A nanobody against an Lrp family regulator

The site we are looking at poses a mixed chemical problem. It combines strand backbone that needs hydrogen-bond partners, aromatic and aliphatic side chains that prefer to be covered, and acidic groups that are costly to take out of water. The target is a DNA-binding Lrp family transcriptional regulator from Rhizobiaceae, possibly a single domain of it.

Target sequence: MKPIFVQLQCAPGKTYEVADAIYKKEIVSEMYSTSGDYDLLIKVYVEEGEDIGKFINDNIATVPGISRSLTTLTFNAF

Starting nanobody: QVQLQESGGGLVQAGGSLRLSCAASGRTDSIKSMAWFRQTPGKEREFVAAISLDRPFILYADSVKGRLTISRGNAKNTVSLQMNVLKPDDTAVYYCAASSTFLSSDYDYWGQGTQVTVSS

In silico complex, binder last:
Amino acid sequence: MKPIFVQLQCAPGKTYEVADAIYKKEIVSEMYSTSGDYDLLIKVYVEEGEDIGKFINDNIATVPGISRSLTTLTFNAF
Amino acid sequence: QVQLQESGGGLVQAGGSLRLSCAASGRTDSIKSMAWFRQTPGKEREFVAAISLDRPFILYADSVKGRLTISRGNAKNTVSLQMNVLKPDDTAVYYCAASSTFLSSDYDYWGQGTQVTVSS
Repeated sequence: MKPIFVQLQCAPGKTYEVADAIYKKEIVSEMYSTSGDYDLLIKVYVEEGEDIGKFINDNIATVPGISRSLTTLTFNAF
Repeated sequence: QVQLQESGGGLVQAGGSLRLSCAASGRTDSIKSMAWFRQTPGKEREFVAAISLDRPFILYADSVKGRLTISRGNAKNTVSLQMNVLKPDDTAVYYCAASSTFLSSDYDYWGQGTQVTVSS
């Protein structure tokens, strides 16, 4: 399994609701509030060879209240 | 049963700092997270910050990011809210809450609250 990082921008007033929904999917290893253009940073472990786009669509994009998302892939841990 | 006791509230000038503390006692083995909420008269209770007691999960309301910091206290099952650069808008009763999950819509346990008043 390898980590990916997803930043979520939430609709105004929806950050708590989005965080709760994401937490309940039990796919997130770490979750933080962030400043700037995005509201949440989450760390998710995915299996090697998994379709990342489908994973995001099925588990993240379906959550109401997300305005934007940015997925950062990883290749090597240092 | 779990009991929550807040402390550290009071009167402070705008721009000042205050540190709130909340201690959980009783049957605390099932508590997974603790949080702070606040309420002004005539308004609904507002989420402020939450921290997981066993995982790296921390969440802040947008209105408090960068000014308020939730952290684990020195004693077991204690959390703190460090409040810096306080504004009159931060005036409220601050409630501690605890849950068997992180970010439950229905927190299981609540404290009686502590008043924070920020004067201009």

Every structure and outcome here is computed, and no binding has been measured. Numbering runs sequentially along each chain and follows no antibody scheme. Substitutions are always in the binder, and the residues they touch are the target's. We compare each trial with the reference, the best design so far.

Trial 1. We begin with Arg55→Asn in CDR2 and Leu103→Trp in CDR3. The arginine hydrogen-bonds to the backbone of Val28, and the leucine rests against Tyr16, Ala19 and Asp20 on a target helix. In a word, the prediction is worse. No reliable pose emerges; either lost reach or added bulk could be responsible.

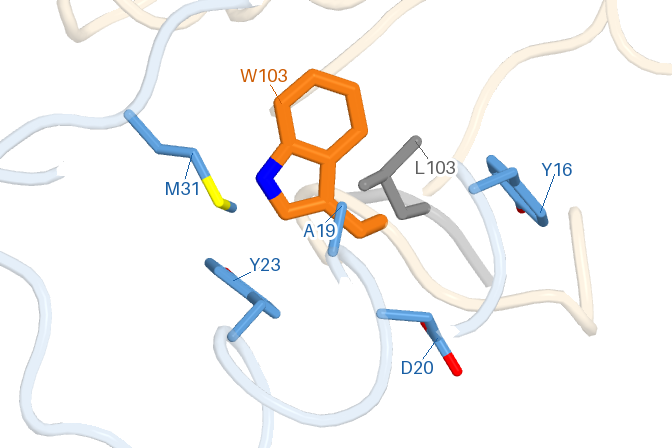
Leu103→Trp near target Tyr16, Ala19 and Asp20, with the old side chain gray, the new one orange and the target's residues blue. Each close-up shows one of several predicted models, with close polar atoms joined by dashes; only those that persist from model to model count as bonds in the text.

Trial 2. Leu103→Ile changes that same helix contact on its own. The modelled binder becomes less sticky toward the target, and its placement is uncertain. Since these residues are isomers, side-chain shape probably matters here.

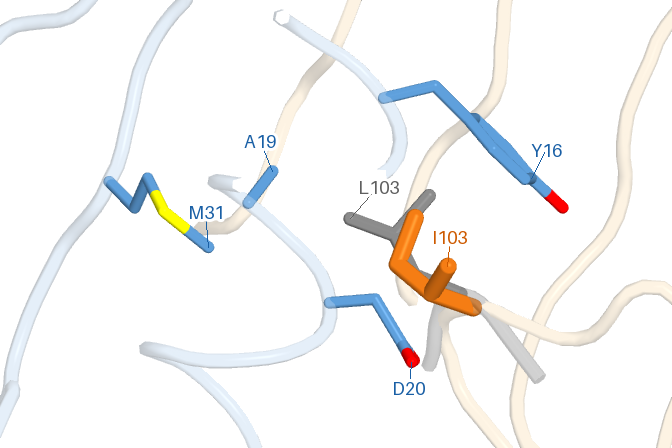
Leu103→Ile beside target Tyr16, Ala19 and Asp20.

Trial 3. Next come Thr101→Gln and Phe102→Ser in CDR3. The threonine only grazes Tyr23, while the phenylalanine lies against Tyr23 and Met31. The pair is expected to leave binding about as is. With no trustworthy pose, we cannot say why, and the reference stays.

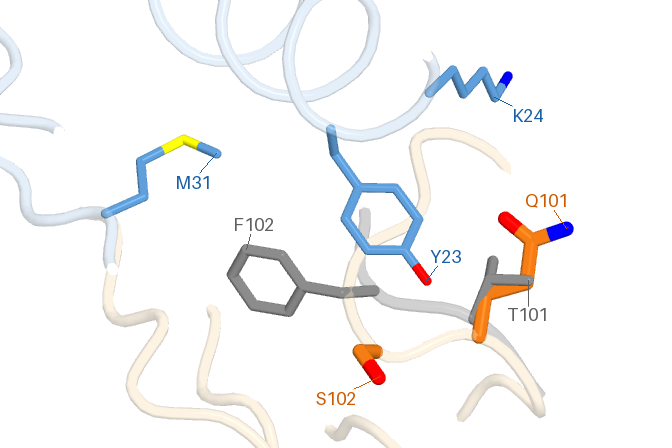
Thr101→Gln and Phe102→Ser near target Tyr23, Lys24 and Met31.

Trial 4. Leu103→Glu replaces the helix-packing leucine, and Ser104→Gln replaces a residue whose backbone hydrogen-bonds to Tyr16. My one-word summary of the prediction is worse. The pose is unresolved, but a carboxylate beside the target's Asp20 is a plausible liability.

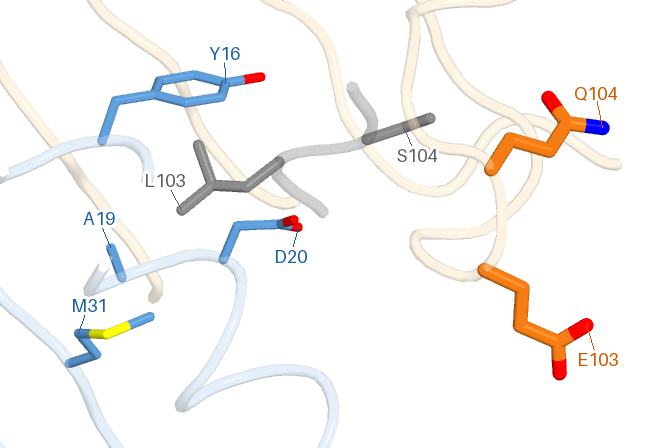
Leu103→Glu and Ser104→Gln laid onto the earlier design's pose, near target Tyr16, Ala19 and Asp20.

Trial 5. Now we try Ile58→Phe in CDR2 with Tyr107→Ala in CDR3. Ile58 pairs its backbone with the target strand at Met31 and Ser33, and Tyr107 brushes Tyr16. The modelled binder becomes far stickier, and both substitutions enter the reference. Phe58 keeps the pairing and adds packing on Tyr32, a likely source of the gain, while Ala107 makes no lasting contact. Binder Ser52 and Asp54 also reach Tyr23, although binder Lys65 loses its salt bridge to Asp39.

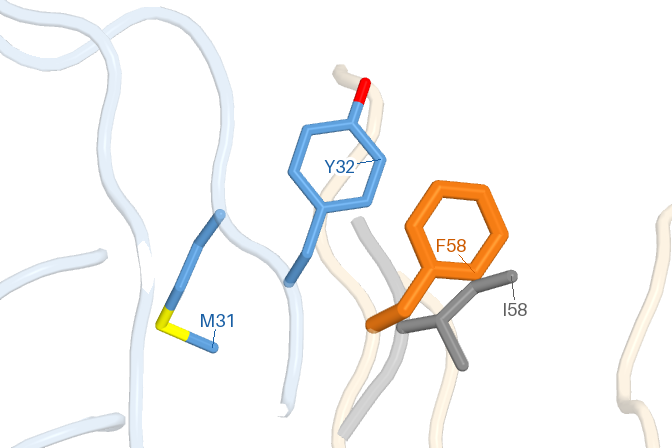
Ile58→Phe beside target Met31 and Tyr32.

Trial 6. Pro56→Leu and Phe58→Glu both alter the strand-pairing segment. The proline sits against Glu30 and bonds through its backbone to Met31, and the phenylalanine covers Tyr32. This pair is expected to weaken binding greatly. No dependable pose remains, perhaps because a charge replaces the ring or because the loop loses proline's rigidity.

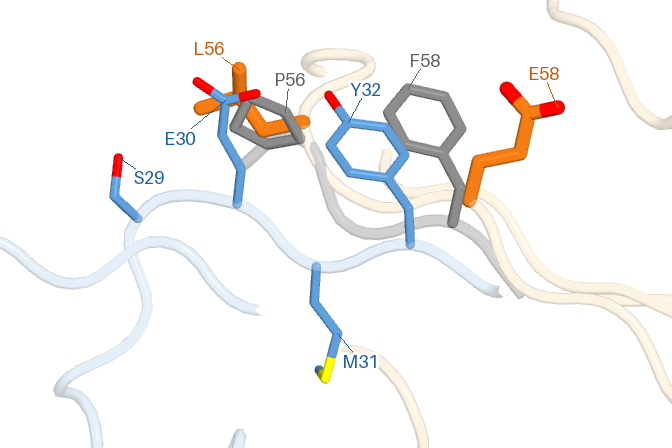
Pro56→Leu and Phe58→Glu near target Glu30, Met31 and Tyr32.

Trial 7. Phe58→Ile takes the ring off Tyr32 and restores the starting residue, leaving Ala107 in place. The predicted verdict is much worse, with no convincing pose. This separates the substitutions of trial 5: Ala107 alone cannot sustain the gain, which depends on Phe58.

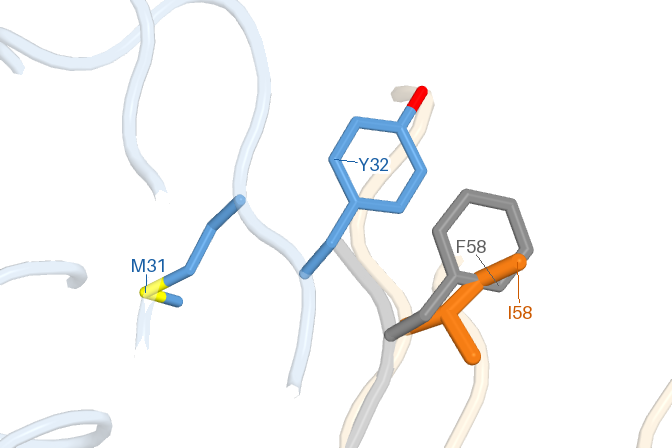
Phe58→Ile beside target Met31 and Tyr32.

Trial 8. Phe58→Ser puts a small polar group at the same Tyr32 contact. In the model the binder is far less sticky and has no settled position. Serine can offer the same backbone hydrogen bonds, so I infer that side-chain packing helps hold the pairing together.

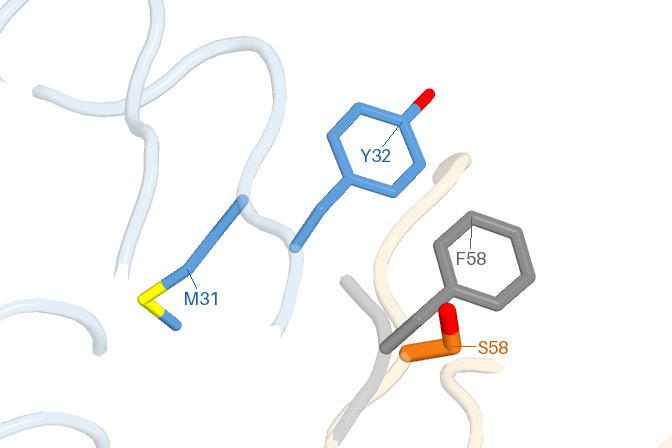
Phe58→Ser beside target Met31 and Tyr32.

Trial 9. One residue along, Leu59→Ile changes a side chain that lies against Tyr16 and Ala19. It is expected to weaken binding sharply. Ile59 keeps Ala19 but trades Tyr16 for Met31, and binder Ser52 and Asp54 leave Tyr23. The Lys65 salt bridge returns without compensating. The new shape may shift how the whole loop sits.

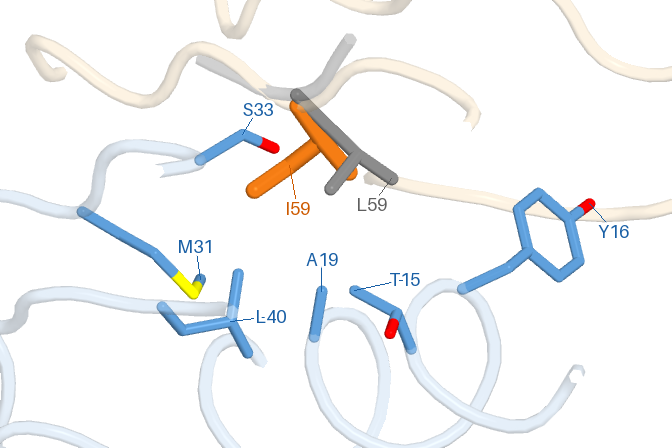
Leu59→Ile among target Tyr16, Ala19, Met31 and Leu40.

Trial 10. Phe102→Leu shrinks a side chain that now touches Ala19, Tyr23 and Met31. In a word, the prediction is neutral, so the reference stands. Leucine keeps the first two contacts and gives up Met31, suggesting that this ring is dispensable.

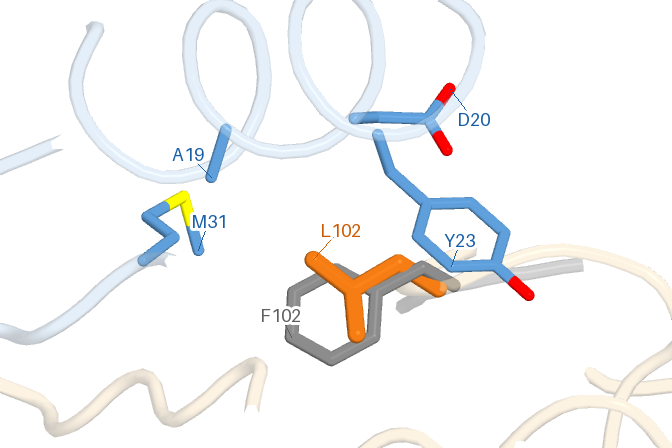
Phe102→Leu near target Ala19, Tyr23 and Met31.

Trial 11. Pro56→His replaces the proline that lies on Glu30 and bonds to the Met31 backbone. The modelled binder is about as sticky as before, and we keep proline. Histidine makes both contacts, so the position apparently does not require proline's rigidity.

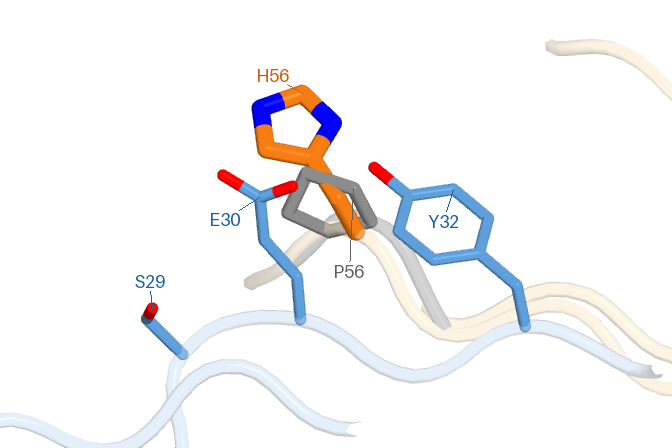
Pro56→His near target Ser29, Glu30 and Tyr32.

Trial 12. Phe102→Ser, this time alone and with Phe58 present, removes the ring from Ala19, Tyr23 and Met31. It is expected to improve binding, and it joins the reference. Serine only skims Asp20 and Tyr23, but its neighbours rearrange. Binder Leu59 reaches Met31, the backbone of binder Lys32 bonds to Tyr23, and binder Leu103 leaves Tyr16 while gaining a backbone bond to Asp20. Removing bulk may let the loops settle.

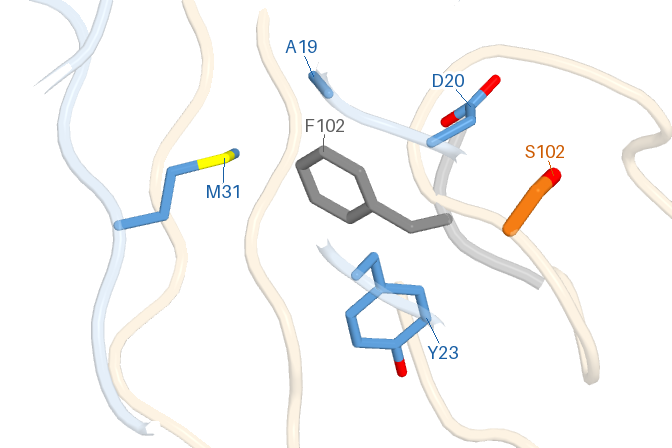
Phe102→Ser near target Ala19, Asp20, Tyr23 and Met31.

Trial 13. Here we combine Ser52→Asp, Ser102→Asn, Leu103→Val and Ser104→Asp. Ser52 and Leu103 lie against Tyr23, Ser102 skims Tyr23 and Asp20, and both Leu103 and Ser104 hydrogen-bond to Asp20. The prediction, in short, is far worse, and the pose is uncertain. An aspartate at 104 could repel the target's Asp20, though we cannot single out one cause among four.

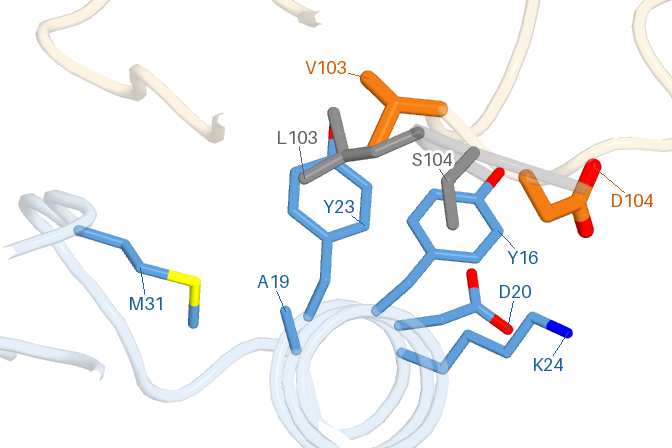
Leu103→Val and Ser104→Asp near target Tyr16, Asp20 and Tyr23.

Trial 14. Leu59→Ile is paired with Leu103→Pro. Leu59 now touches Tyr16, Ala19 and Met31, while Leu103 touches Tyr23 and bonds to Asp20. The modelled binder turns far less sticky. Ile59 keeps all three contacts, but Pro103, which has no backbone NH, loses Asp20 and bonds to Tyr16 instead. Binder Lys32, Ser52 and Arg55 each lose a contact with Tyr23. As in trial 9, a loosened hold on that tyrosine may contribute.

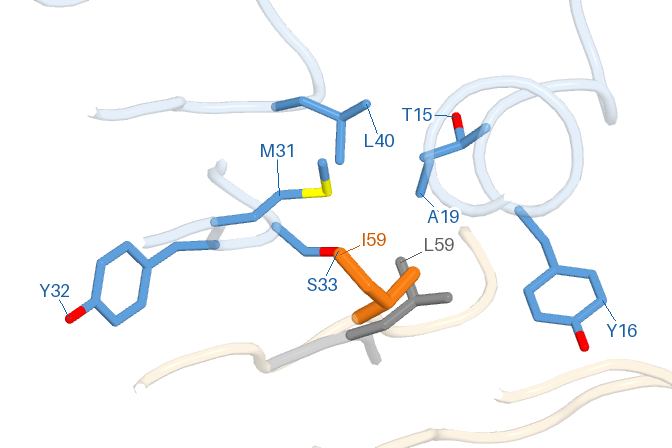
Leu59→Ile among target Tyr16, Ala19 and Met31.

Trial 15. This set is Ser52→Asn, Arg55→Lys, Phe58→Ile and Ser104→Pro. Ser52 and Arg55 rest on Tyr23, and Arg55 also bonds to the backbone of Tyr23, Lys25 and Val28. Phe58 covers Tyr32, and Ser104 bonds to Asp20. The set is expected to weaken binding greatly, and it yields no reliable pose. Given trial 7, losing Phe58 could be explanation enough.

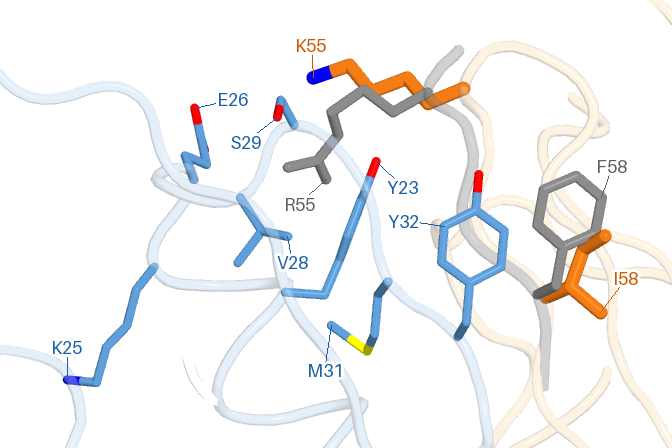
Arg55→Lys and Phe58→Ile near target Tyr23, Val28, Met31 and Tyr32.

Trial 16. Pro56→Ile and Phe58→Trp enlarge the side chains over Glu30 and Tyr32. I would sum up the prediction as much worse. Yet the backbone pairing survives, Trp58 still covers Tyr32, and Ile56 adds Val28 and Ser29. Elsewhere, binder Lys32 and Ser52 leave Tyr23, and Arg55 loses its bond to Lys25. Extra bulk may displace the loop, but the contacts do not fully explain so large a drop.

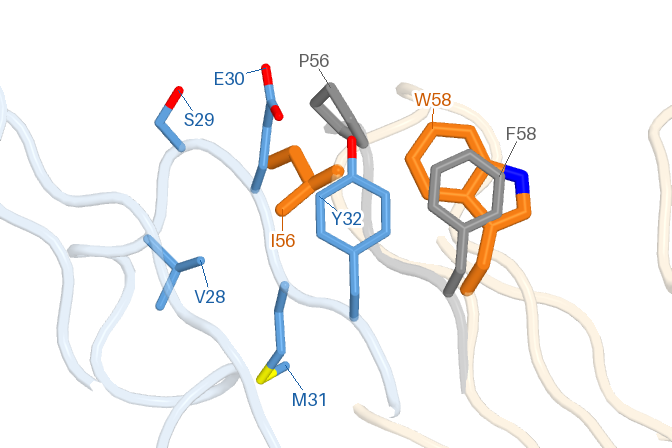
Pro56→Ile and Phe58→Trp along target Val28, Ser29, Glu30, Met31 and Tyr32.

Trial 17. We combine Ser33→Thr in the binder's CDR1 with Arg55→Lys, Leu59→Val and Ser104→Pro. That Ser33 grazes Tyr23, and Arg55 bonds to the backbone of Tyr23, Lys25 and Val28. Leu59 touches Tyr16, Ala19 and Met31, and Ser104 bonds to Asp20. The modelled binder becomes stickier, and all four are carried forward. Thr33 packs against Tyr23, Lys55 keeps only the Val28 bond, Val59 trades Tyr16 for Leu40, and the Pro104 backbone bonds to Tyr16. Binder Phe37 meets Tyr16 and the Lys65 salt bridge returns, while Lys32 and Ser52 leave Tyr23. Better nonpolar fit may explain the gain, but no single substitution can claim it.

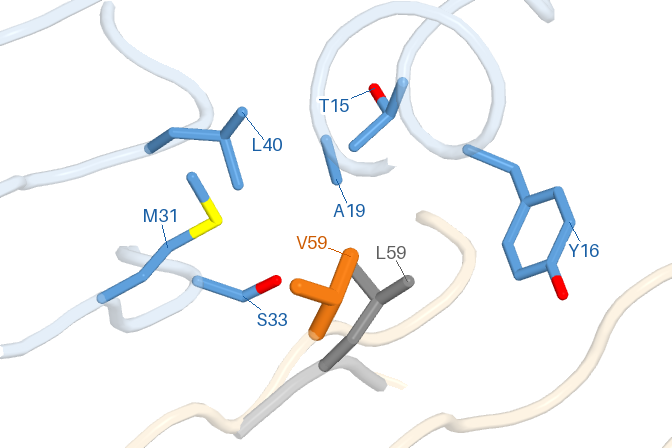
Leu59→Val among target Tyr16, Ala19, Met31 and Leu40.

That last design is the best overall, with a confidently modelled interface and predicted binding far better than at the start. It carries Ser33→Thr, Arg55→Lys, Ile58→Phe, Leu59→Val, Phe102→Ser, Ser104→Pro and Tyr107→Ala.

Final sequence: QVQLQESGGGLVQAGGSLRLSCAASGRTDSIKTMAWFRQTPGKEREFVAAISLDKPFFVYADSVKGRLTISRGNAKNTVSLQMNVLKPDDTAVYYCAASSTSLPSDADYWGQGTQVTVSS

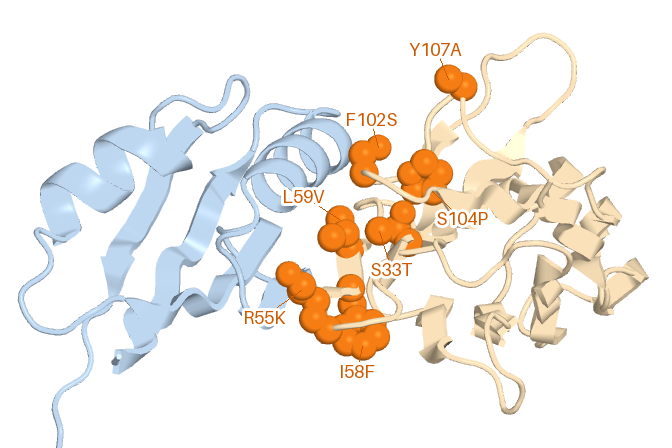
The final complex, with the target pale blue, the binder pale orange and the side chains that differ from the start as orange spheres.

So what does this target want? The predictions favor a CDR2 whose backbone, at positions 56 and 58, pairs with the target strand at Met31 and Ser33. The clearest side-chain preference is phenylalanine at 58, covering the target's Tyr32. Binder Phe57 and a leucine or valine at 59 supply nonpolar packing around the target's Ala19 and Met31. Position 56 accepts proline or histidine.

Against the helix, the predictions favor leucine at 103 and a small serine at 102. In the framework, binder Phe37 and Phe47 cover Tyr16, Tyr60 meets the target's Ser33, and Lys65 pairs with Asp39, although these positions go untested.

They disfavor isoleucine or serine at 58 and isoleucine at 59 or 103. With less certainty, because these come in combinations, they also disfavor glutamate or tryptophan at 58 and acidic side chains facing the target's Asp20.